# Reshaping a minibinder for holo-[acyl-carrier-protein] synthase

Target, holo-[acyl-carrier-protein] synthase (possibly one domain of it) from a Gammaproteobacteria bacterium: MSDALFNDFQLYLETAQVESINEELKLLGVGCDICRVGRLEYLYEKWGEKIGVRILSPQEMSIWITKKKSIHFLAKRWAGNKAVVKALGLGFRKGLRWREISILNDKNGKPFVQFTGQTKQLLVSDKQQVKCYISLADEEMQALAYCVAFISITPQPSG

Starting minibinder, 93 residues: SRNKELLQKAAFILEDILEQMKKEGANPEIIAILAQMLQVIQQYIQSGDNSEAALEEFAAKQDELNRQLMRVMKNSGDFFFAARFDDDDDDDQ

The site centred on the target's strands, where Leu27, Val30, Ile34, Leu144 and Tyr146 offered a largely hydrophobic surface, accompanied by the charged Arg36, Asp138 and Glu139, and by Lys86 from a helix. The binder met it with three helices and a tail rich in phenylalanine and aspartate.

Each step changed the best design so far, called the reference, and was compared with it. All structures and effects on binding were computed, not measured.

## Step 1: Leu55Asp and Phe81Glu

The binder's Leu55, in helix 3, rested on target Ile34, Gln142 and Leu144, while Phe81 in the tail met target Val130 and Ile151. The Leu55Asp and Phe81Glu variant was predicted to lose much of its affinity and was dropped.

The binder shifted. Asp55 hydrogen-bonded to Gln142 but lost Leu144, and Glu81 only grazed target Gly91 and Lys94. Carboxylates probably suited these hydrophobic patches poorly, though either change could have dominated.

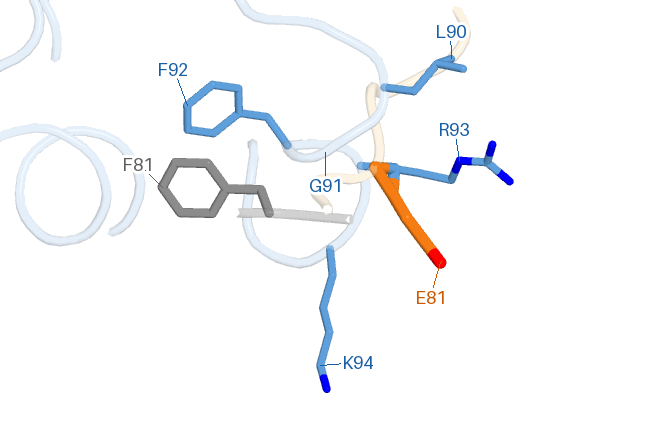
Phe81Glu near target Gly91 and Lys94, with the old binder overlaid on the new pose: old side chain gray, new one orange, target residues blue. Throughout, dashed lines are the polar contacts of just the one model drawn; some don't hold up in repeat predictions, and the text doesn't count them.

## Step 2: Arg2Lys and Phe12Ala

In helix 1, Arg2 made a salt bridge and a hydrogen bond with target Asp138, and Phe12 touched target Leu5. The modelled consequence of Arg2Lys with Phe12Ala was weakened binding, so the reference stood.

In a shifted pose, Lys2 kept only the backbone hydrogen bond to target Glu139, and Ala12 had no stable partner. This step alone could not separate the two losses.

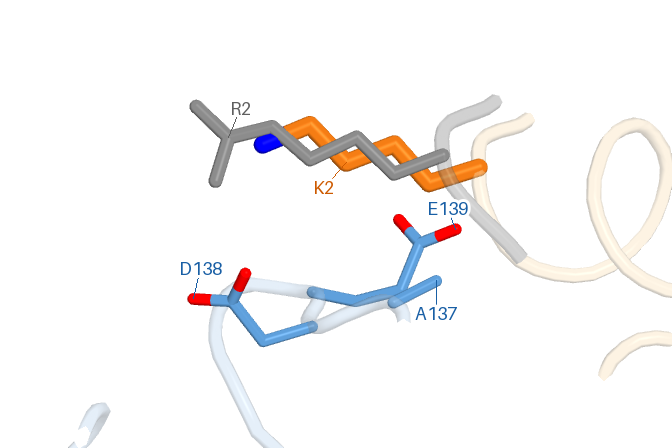
Arg2Lys beside target Ala137, Asp138 and Glu139.

## Step 3: Leu7Ile, Gln62Trp and Asp63Gln

Leu7 in helix 1 lay against target Leu144 and Tyr146. In helix 3, Gln62 hydrogen-bonded to that tyrosine and Asp63 paired with target Lys86. With Leu7Ile, Gln62Trp and Asp63Gln, predicted binding fell far below the reference, and none was kept.

No reliable bound structure emerged. A branched side chain, a bulky ring or the lost charge might each have been responsible.

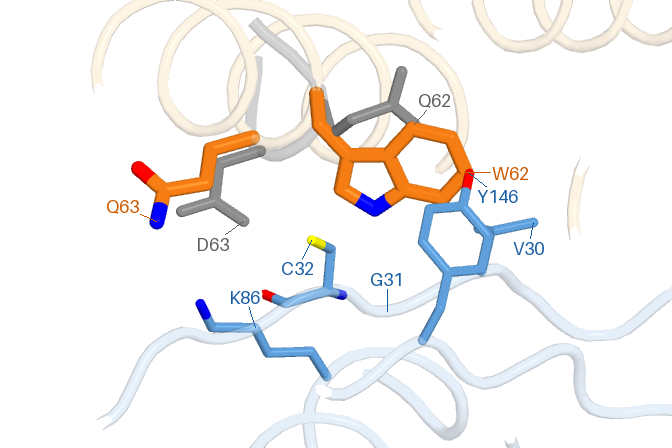
Gln62Trp and Asp63Gln near target Lys86 and Tyr146, with the variant overlaid on the earlier pose.

## Step 4: Leu7Ile, Gln8Trp and Asp91Gln

Unlike Leu7, with its hold on target Leu144 and Tyr146, neighbouring Gln8 and the tail's Asp91 had no lasting contacts. The Leu7Ile, Gln8Trp and Asp91Gln variant suffered a large loss of computed affinity and was discarded.

Again the binder could not be placed with confidence. Suspicion fell on Leu7Ile, since isoleucine branches closer to the backbone than leucine, but it was never tried alone.

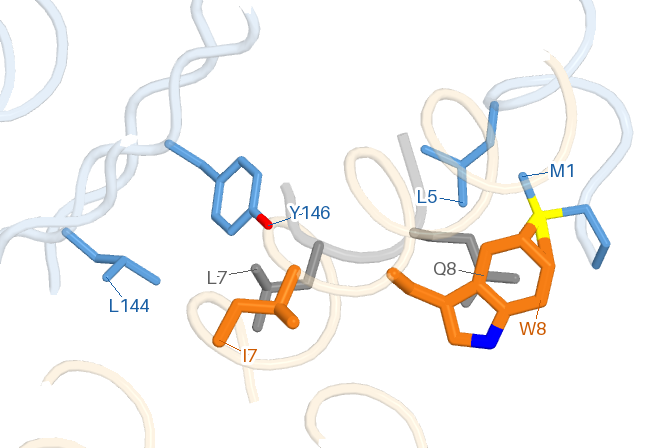
Leu7Ile and Gln8Trp with target Leu5, Leu144 and Tyr146.

## Step 5: Leu7Trp, Met37Glu and Phe80Trp

Besides Leu7, this step changed Met37, which touched target Val30 from helix 2, and the tail's Phe80, which met target Lys26, Ile151 and Ile153. The predicted consequence of Leu7Trp, Met37Glu and Phe80Trp was greatly weakened binding, and all were rejected.

There was no trustworthy pose to inspect. Crowding at position 7 and a charge beside Val30 were both plausible causes.

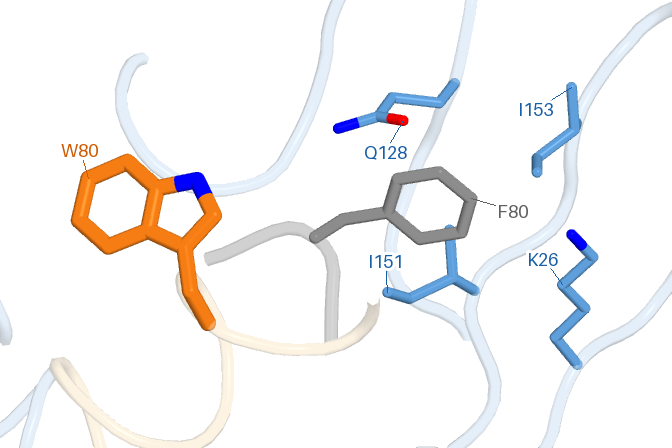
Phe80Trp near target Lys26, Ile151 and Ile153, with the variant overlaid on the earlier pose.

## Step 6: Ile13Val and Gln20Leu

In helix 1, Ile13 leaned on target Phe9, while Gln20 had no regular partner. With Ile13Val and Gln20Leu, the design ranked above the reference in predicted binding and replaced it.

Val13 kept Phe9 and added target Tyr133, and the binder's Ile17 also reached Phe9. The smaller valine may have let the helix settle better, although Leu20, still without a steady contact, could have helped by favoring helical structure.

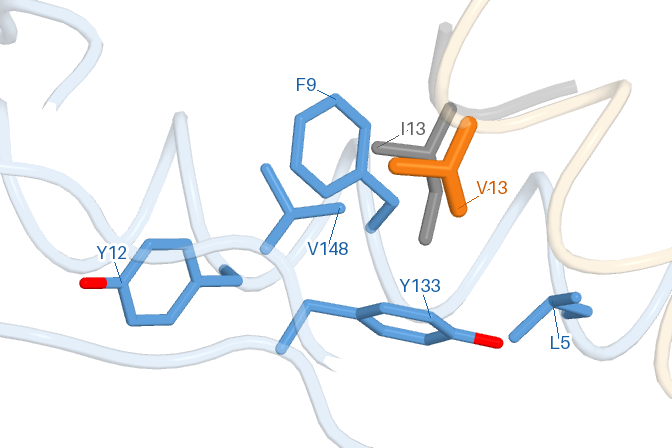
Ile13Val among target Phe9, Tyr12 and Tyr133.

## Step 7: Phe81His

In the new reference, the tail's Phe81 nestled among target Phe92, Leu123 and Ile151. The Phe81His variant lost a great deal of predicted affinity and was set aside.

The binder moved, and His81 found no stable contact. A smaller, more polar ring apparently could not replace phenylalanine in this hydrophobic cluster.

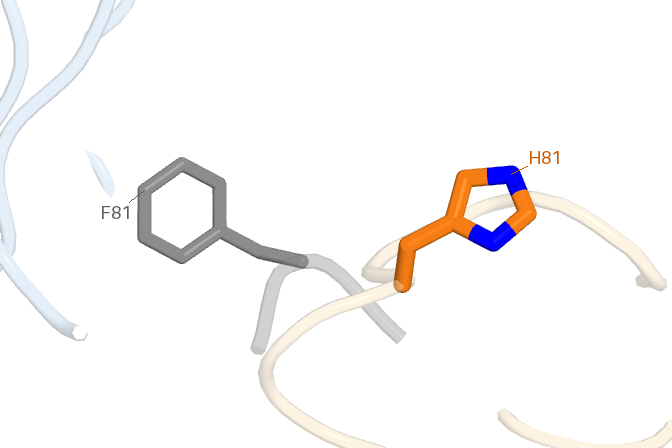
Phe81His, with the old binder overlaid on the new pose and no target residue near enough to draw.

## Step 8: Leu34Glu, Phe79Met and Phe81Asp

Leu34 in helix 2 touched target Leu27, the tail's Phe79 touched target Leu28, and Phe81 sat in its cluster. Together, Leu34Glu, Phe79Met and Phe81Asp sharply weakened modelled binding, leaving the reference unchanged.

The pose was too uncertain to read. Replacing hydrophobic contacts with acids was a likely cause, consistent with the earlier trouble at position 81.

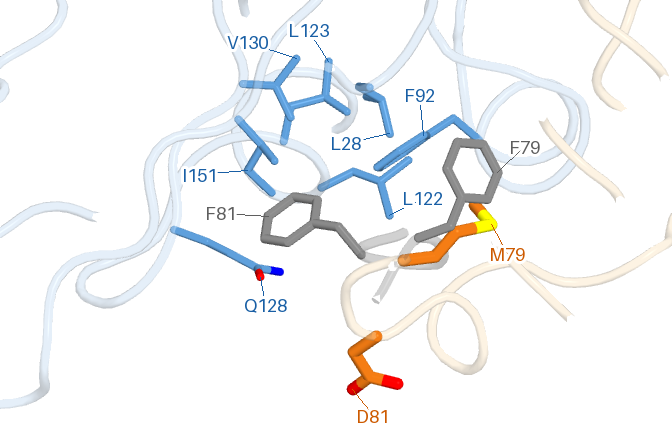
Phe81Asp and Phe79Met with target Leu28, Phe92, Leu123 and Ile151.

## Step 9: Leu34Glu

Here the binder's Leu34, the partner of target Leu27, changed alone. With Leu34Glu, expected binding ranked far below the reference, which stayed.

No dependable pose was found. This change was damaging by itself, probably because glutamate is costly to bury against a leucine.

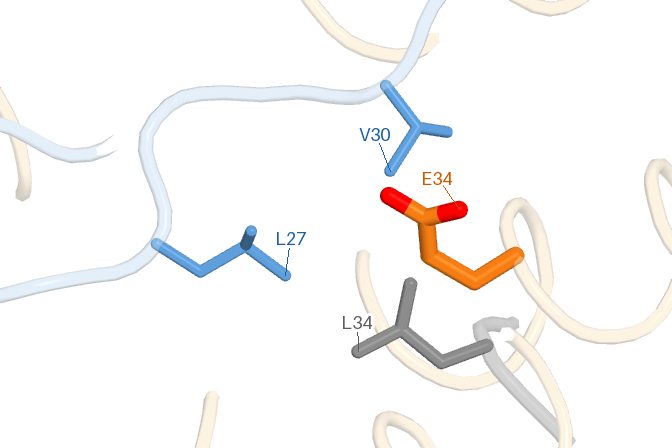
Leu34Glu beside target Leu27 and Val30.

## Step 10: Ser1Arg

Ser1, at the binder's tip, only brushed target Glu139. The Ser1Arg variant lost predicted affinity and was not retained.

Arg1 made a backbone hydrogen bond to Glu139 but no salt bridge, and the binder's Phe85 gained contact with target Leu90. These contacts did not explain the decline.

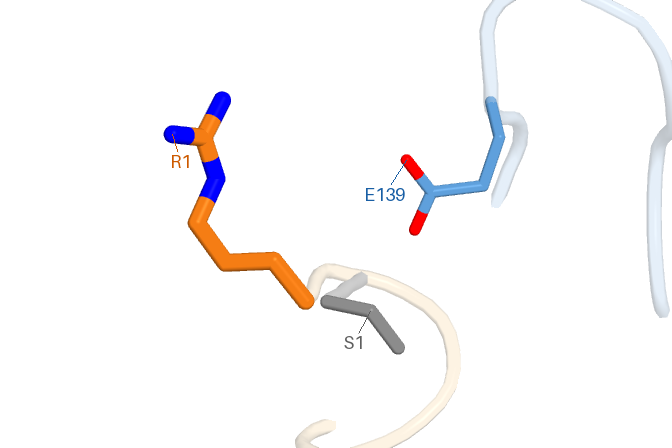
Ser1Arg next to target Glu139.

## Step 11: Phe79Gly

The tail's Phe79 lay against target Leu28. The computed consequence of Phe79Gly was roughly preserved binding, so the reference kept its phenylalanine.

Gly79 made no lasting contact, while the binder's Met21 picked up target Leu27. Either the ring contributed little or the new contact made up for it.

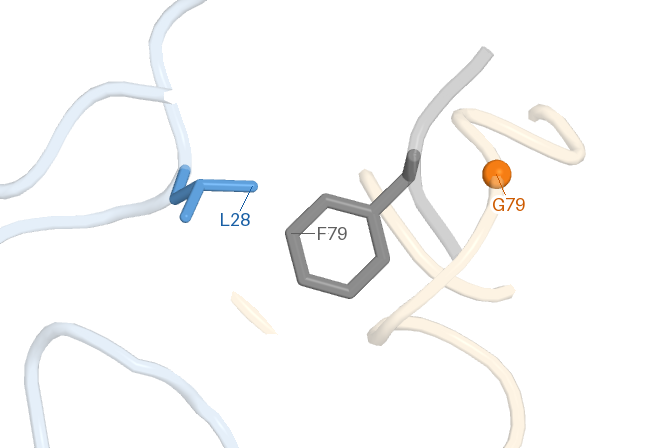
Phe79Gly next to target Leu28.

## Step 12: Asn3His

Asn3 in helix 1 touched target Glu139 and Leu144, with a backbone hydrogen bond to the former. With Asn3His, the design surpassed the reference in predicted binding and took its place.

His3 kept those interactions, added target Ala137 and Gln142, and hydrogen-bonded to the Gln142 backbone. Its polar ring probably filled this partly polar spot better, outweighing contacts lost elsewhere as the binder shifted.

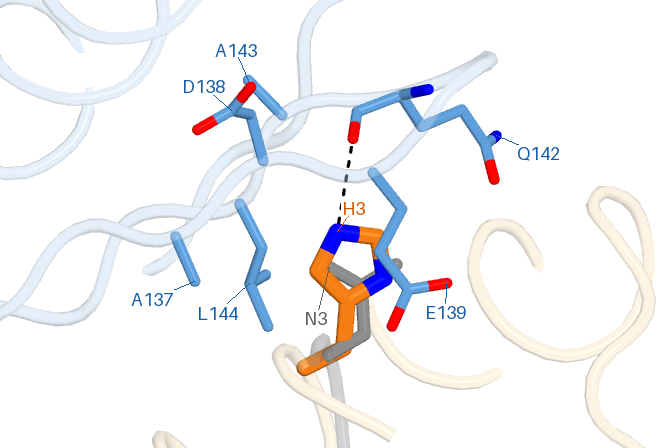
Asn3His among target Ala137, Glu139, Gln142 and Leu144.

## Step 13: Arg2Lys

The binder's Arg2 still held target Asp138 through a salt bridge and a hydrogen bond. The Arg2Lys variant kept about the same predicted affinity and was not adopted.

The pose moved, and Lys2 retained only the backbone bond to target Glu139. The Asp138 interactions thus looked dispensable, pointing to Phe12Ala as the problem in step 2, although that reference differed.

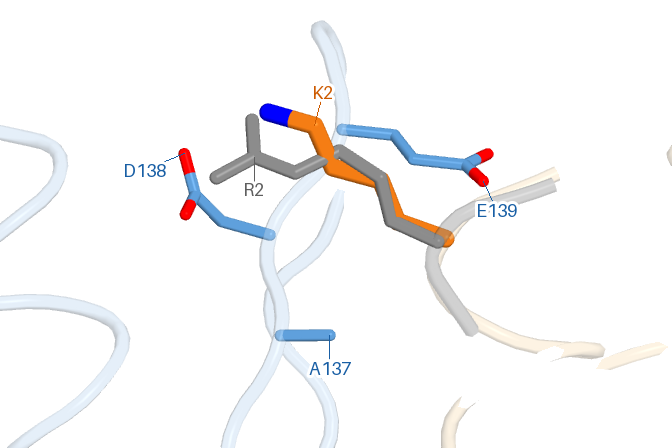
Arg2Lys with target Asp138 and Glu139.

## Step 14: Glu52Pro

Glu52, in helix 3, now rested on target Met141 and Gln142. Glu52Pro left modelled binding about level, and the reference stood.

In an adjusted pose, Pro52 touched Met141 and made a backbone hydrogen bond to Gln142. Proline often disrupts helices, but may have been tolerated because it came early in this one.

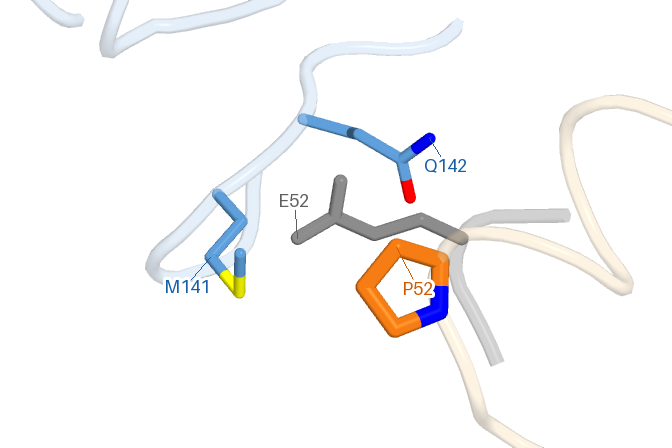
Glu52Pro beside target Met141 and Gln142.

## Step 15: Asn66Arg, Met70Leu and Asp88Glu

In helix 3, Asn66 only skimmed target Val30 and Lys86, as Met70 did target Leu28, Gly29 and Gly89. The tail's Asp88 had no stable partner. With Asn66Arg, Met70Leu and Asp88Glu, predicted binding rose above the reference, and all were carried forward.

The binder shifted, seating Arg66 against Val30 and Lys86, and Leu70 against Gly89. Glu88 stayed free, while Phe80 gained target Gln128 and Phe81 gained Leu28. Closer packing, perhaps using arginine's long aliphatic stem, could explain the gain, but no change was isolated.

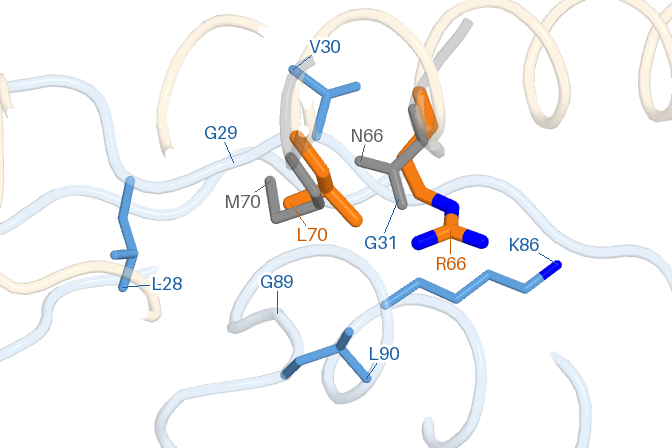
Asn66Arg and Met70Leu near target Val30, Lys86 and Gly89.

## Step 16: Arg2Lys and Glu24Gln

In helix 1, Arg2 remained paired with target Asp138, and Glu24 had no persistent contact. The Arg2Lys and Glu24Gln variant roughly kept its computed affinity without displacing the reference.

Lys2 lost Asp138 but stayed on target Glu139, and Gln24 lightly touched target Leu25. Once more, the salt bridge seemed optional.

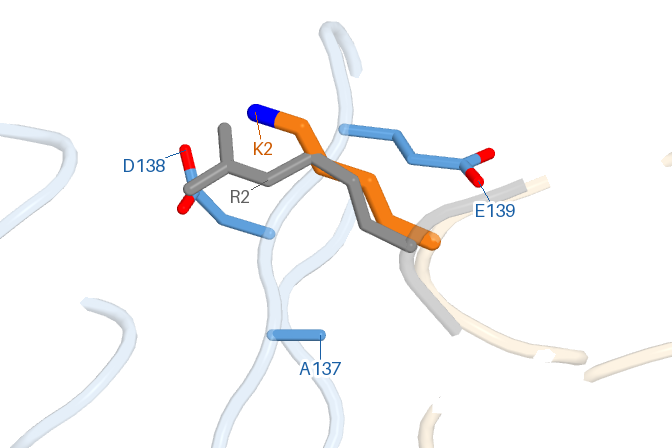
Arg2Lys alongside target Ala137, Asp138 and Glu139.

## Step 17: Phe79Tyr and Phe80Glu

In the tail, Phe79 now touched target Lys26, and Phe80 met target Gln128 and Ile151. The predicted consequence of Phe79Tyr with Phe80Glu was essentially preserved binding, and neither was kept.

Tyr79 just reached target Leu28, and Glu80 had no regular partner. These rings apparently mattered less than Phe81 had.

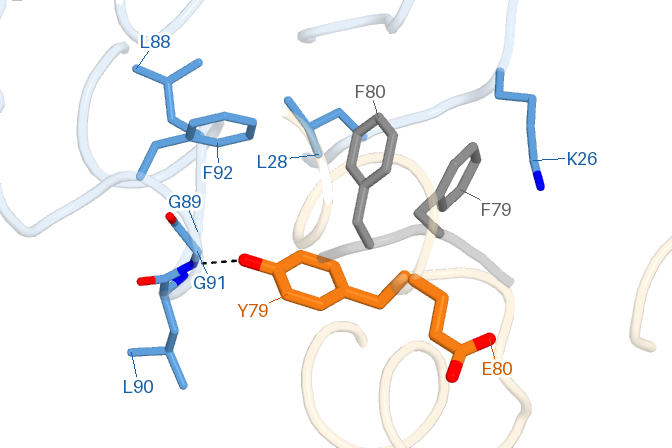
Phe79Tyr and Phe80Glu near target Lys26, Leu28 and Leu90.

## The best design and what this target wants

The best design combined Asn3His, Ile13Val, Gln20Leu, Asn66Arg, Met70Leu and Asp88Glu. It ranked far above the start in predicted binding, with a confidently modelled interface.

Final sequence: SRHKELLQKAAFVLEDILELMKKEGANPEIIAILAQMLQVIQQYIQSGDNSEAALEEFAAKQDELRRQLLRVMKNSGDFFFAARFDDEDDDDQ

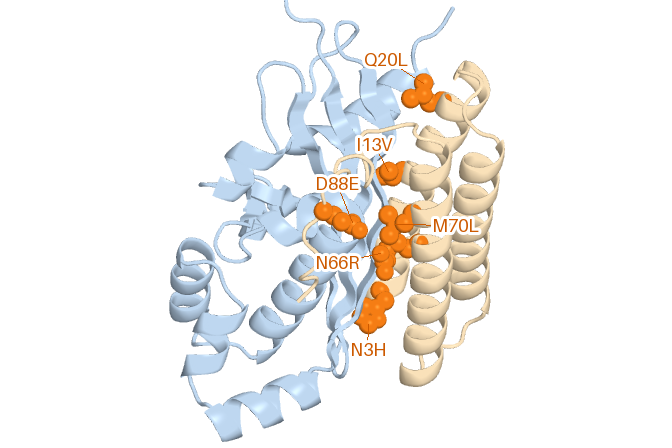
The final complex, with the target pale blue, the binder pale orange and side chains that differ from the start as orange spheres.

The predictions favor a hydrophobic binder face over the target's strands: Leu6, Leu7, Ala10, Ile41 and Leu55 around target Leu144 and Tyr146, with Leu34 on target Leu27 and Met37 on target Val30. Single changes best support leucine at binder position 34, phenylalanine at 81 and histidine at 3, where packing combines with hydrogen bonding. The binder's Val13, Arg66 and Leu70 are favored too, though only as parts of combined changes.

Polar links from binder Glu56, Gln62 and Asp63 to target Arg36, Tyr146 and Lys86, respectively, persisted but were never tested singly. Binder positions 2, 52, 79 and 80 appear more forgiving. The predictions argue against an acid at 34, polar replacements at 81 and arginine at 1. Less directly, they discourage acids at 37 and 55, trimming Phe12, and reshaping Leu7, even to isoleucine.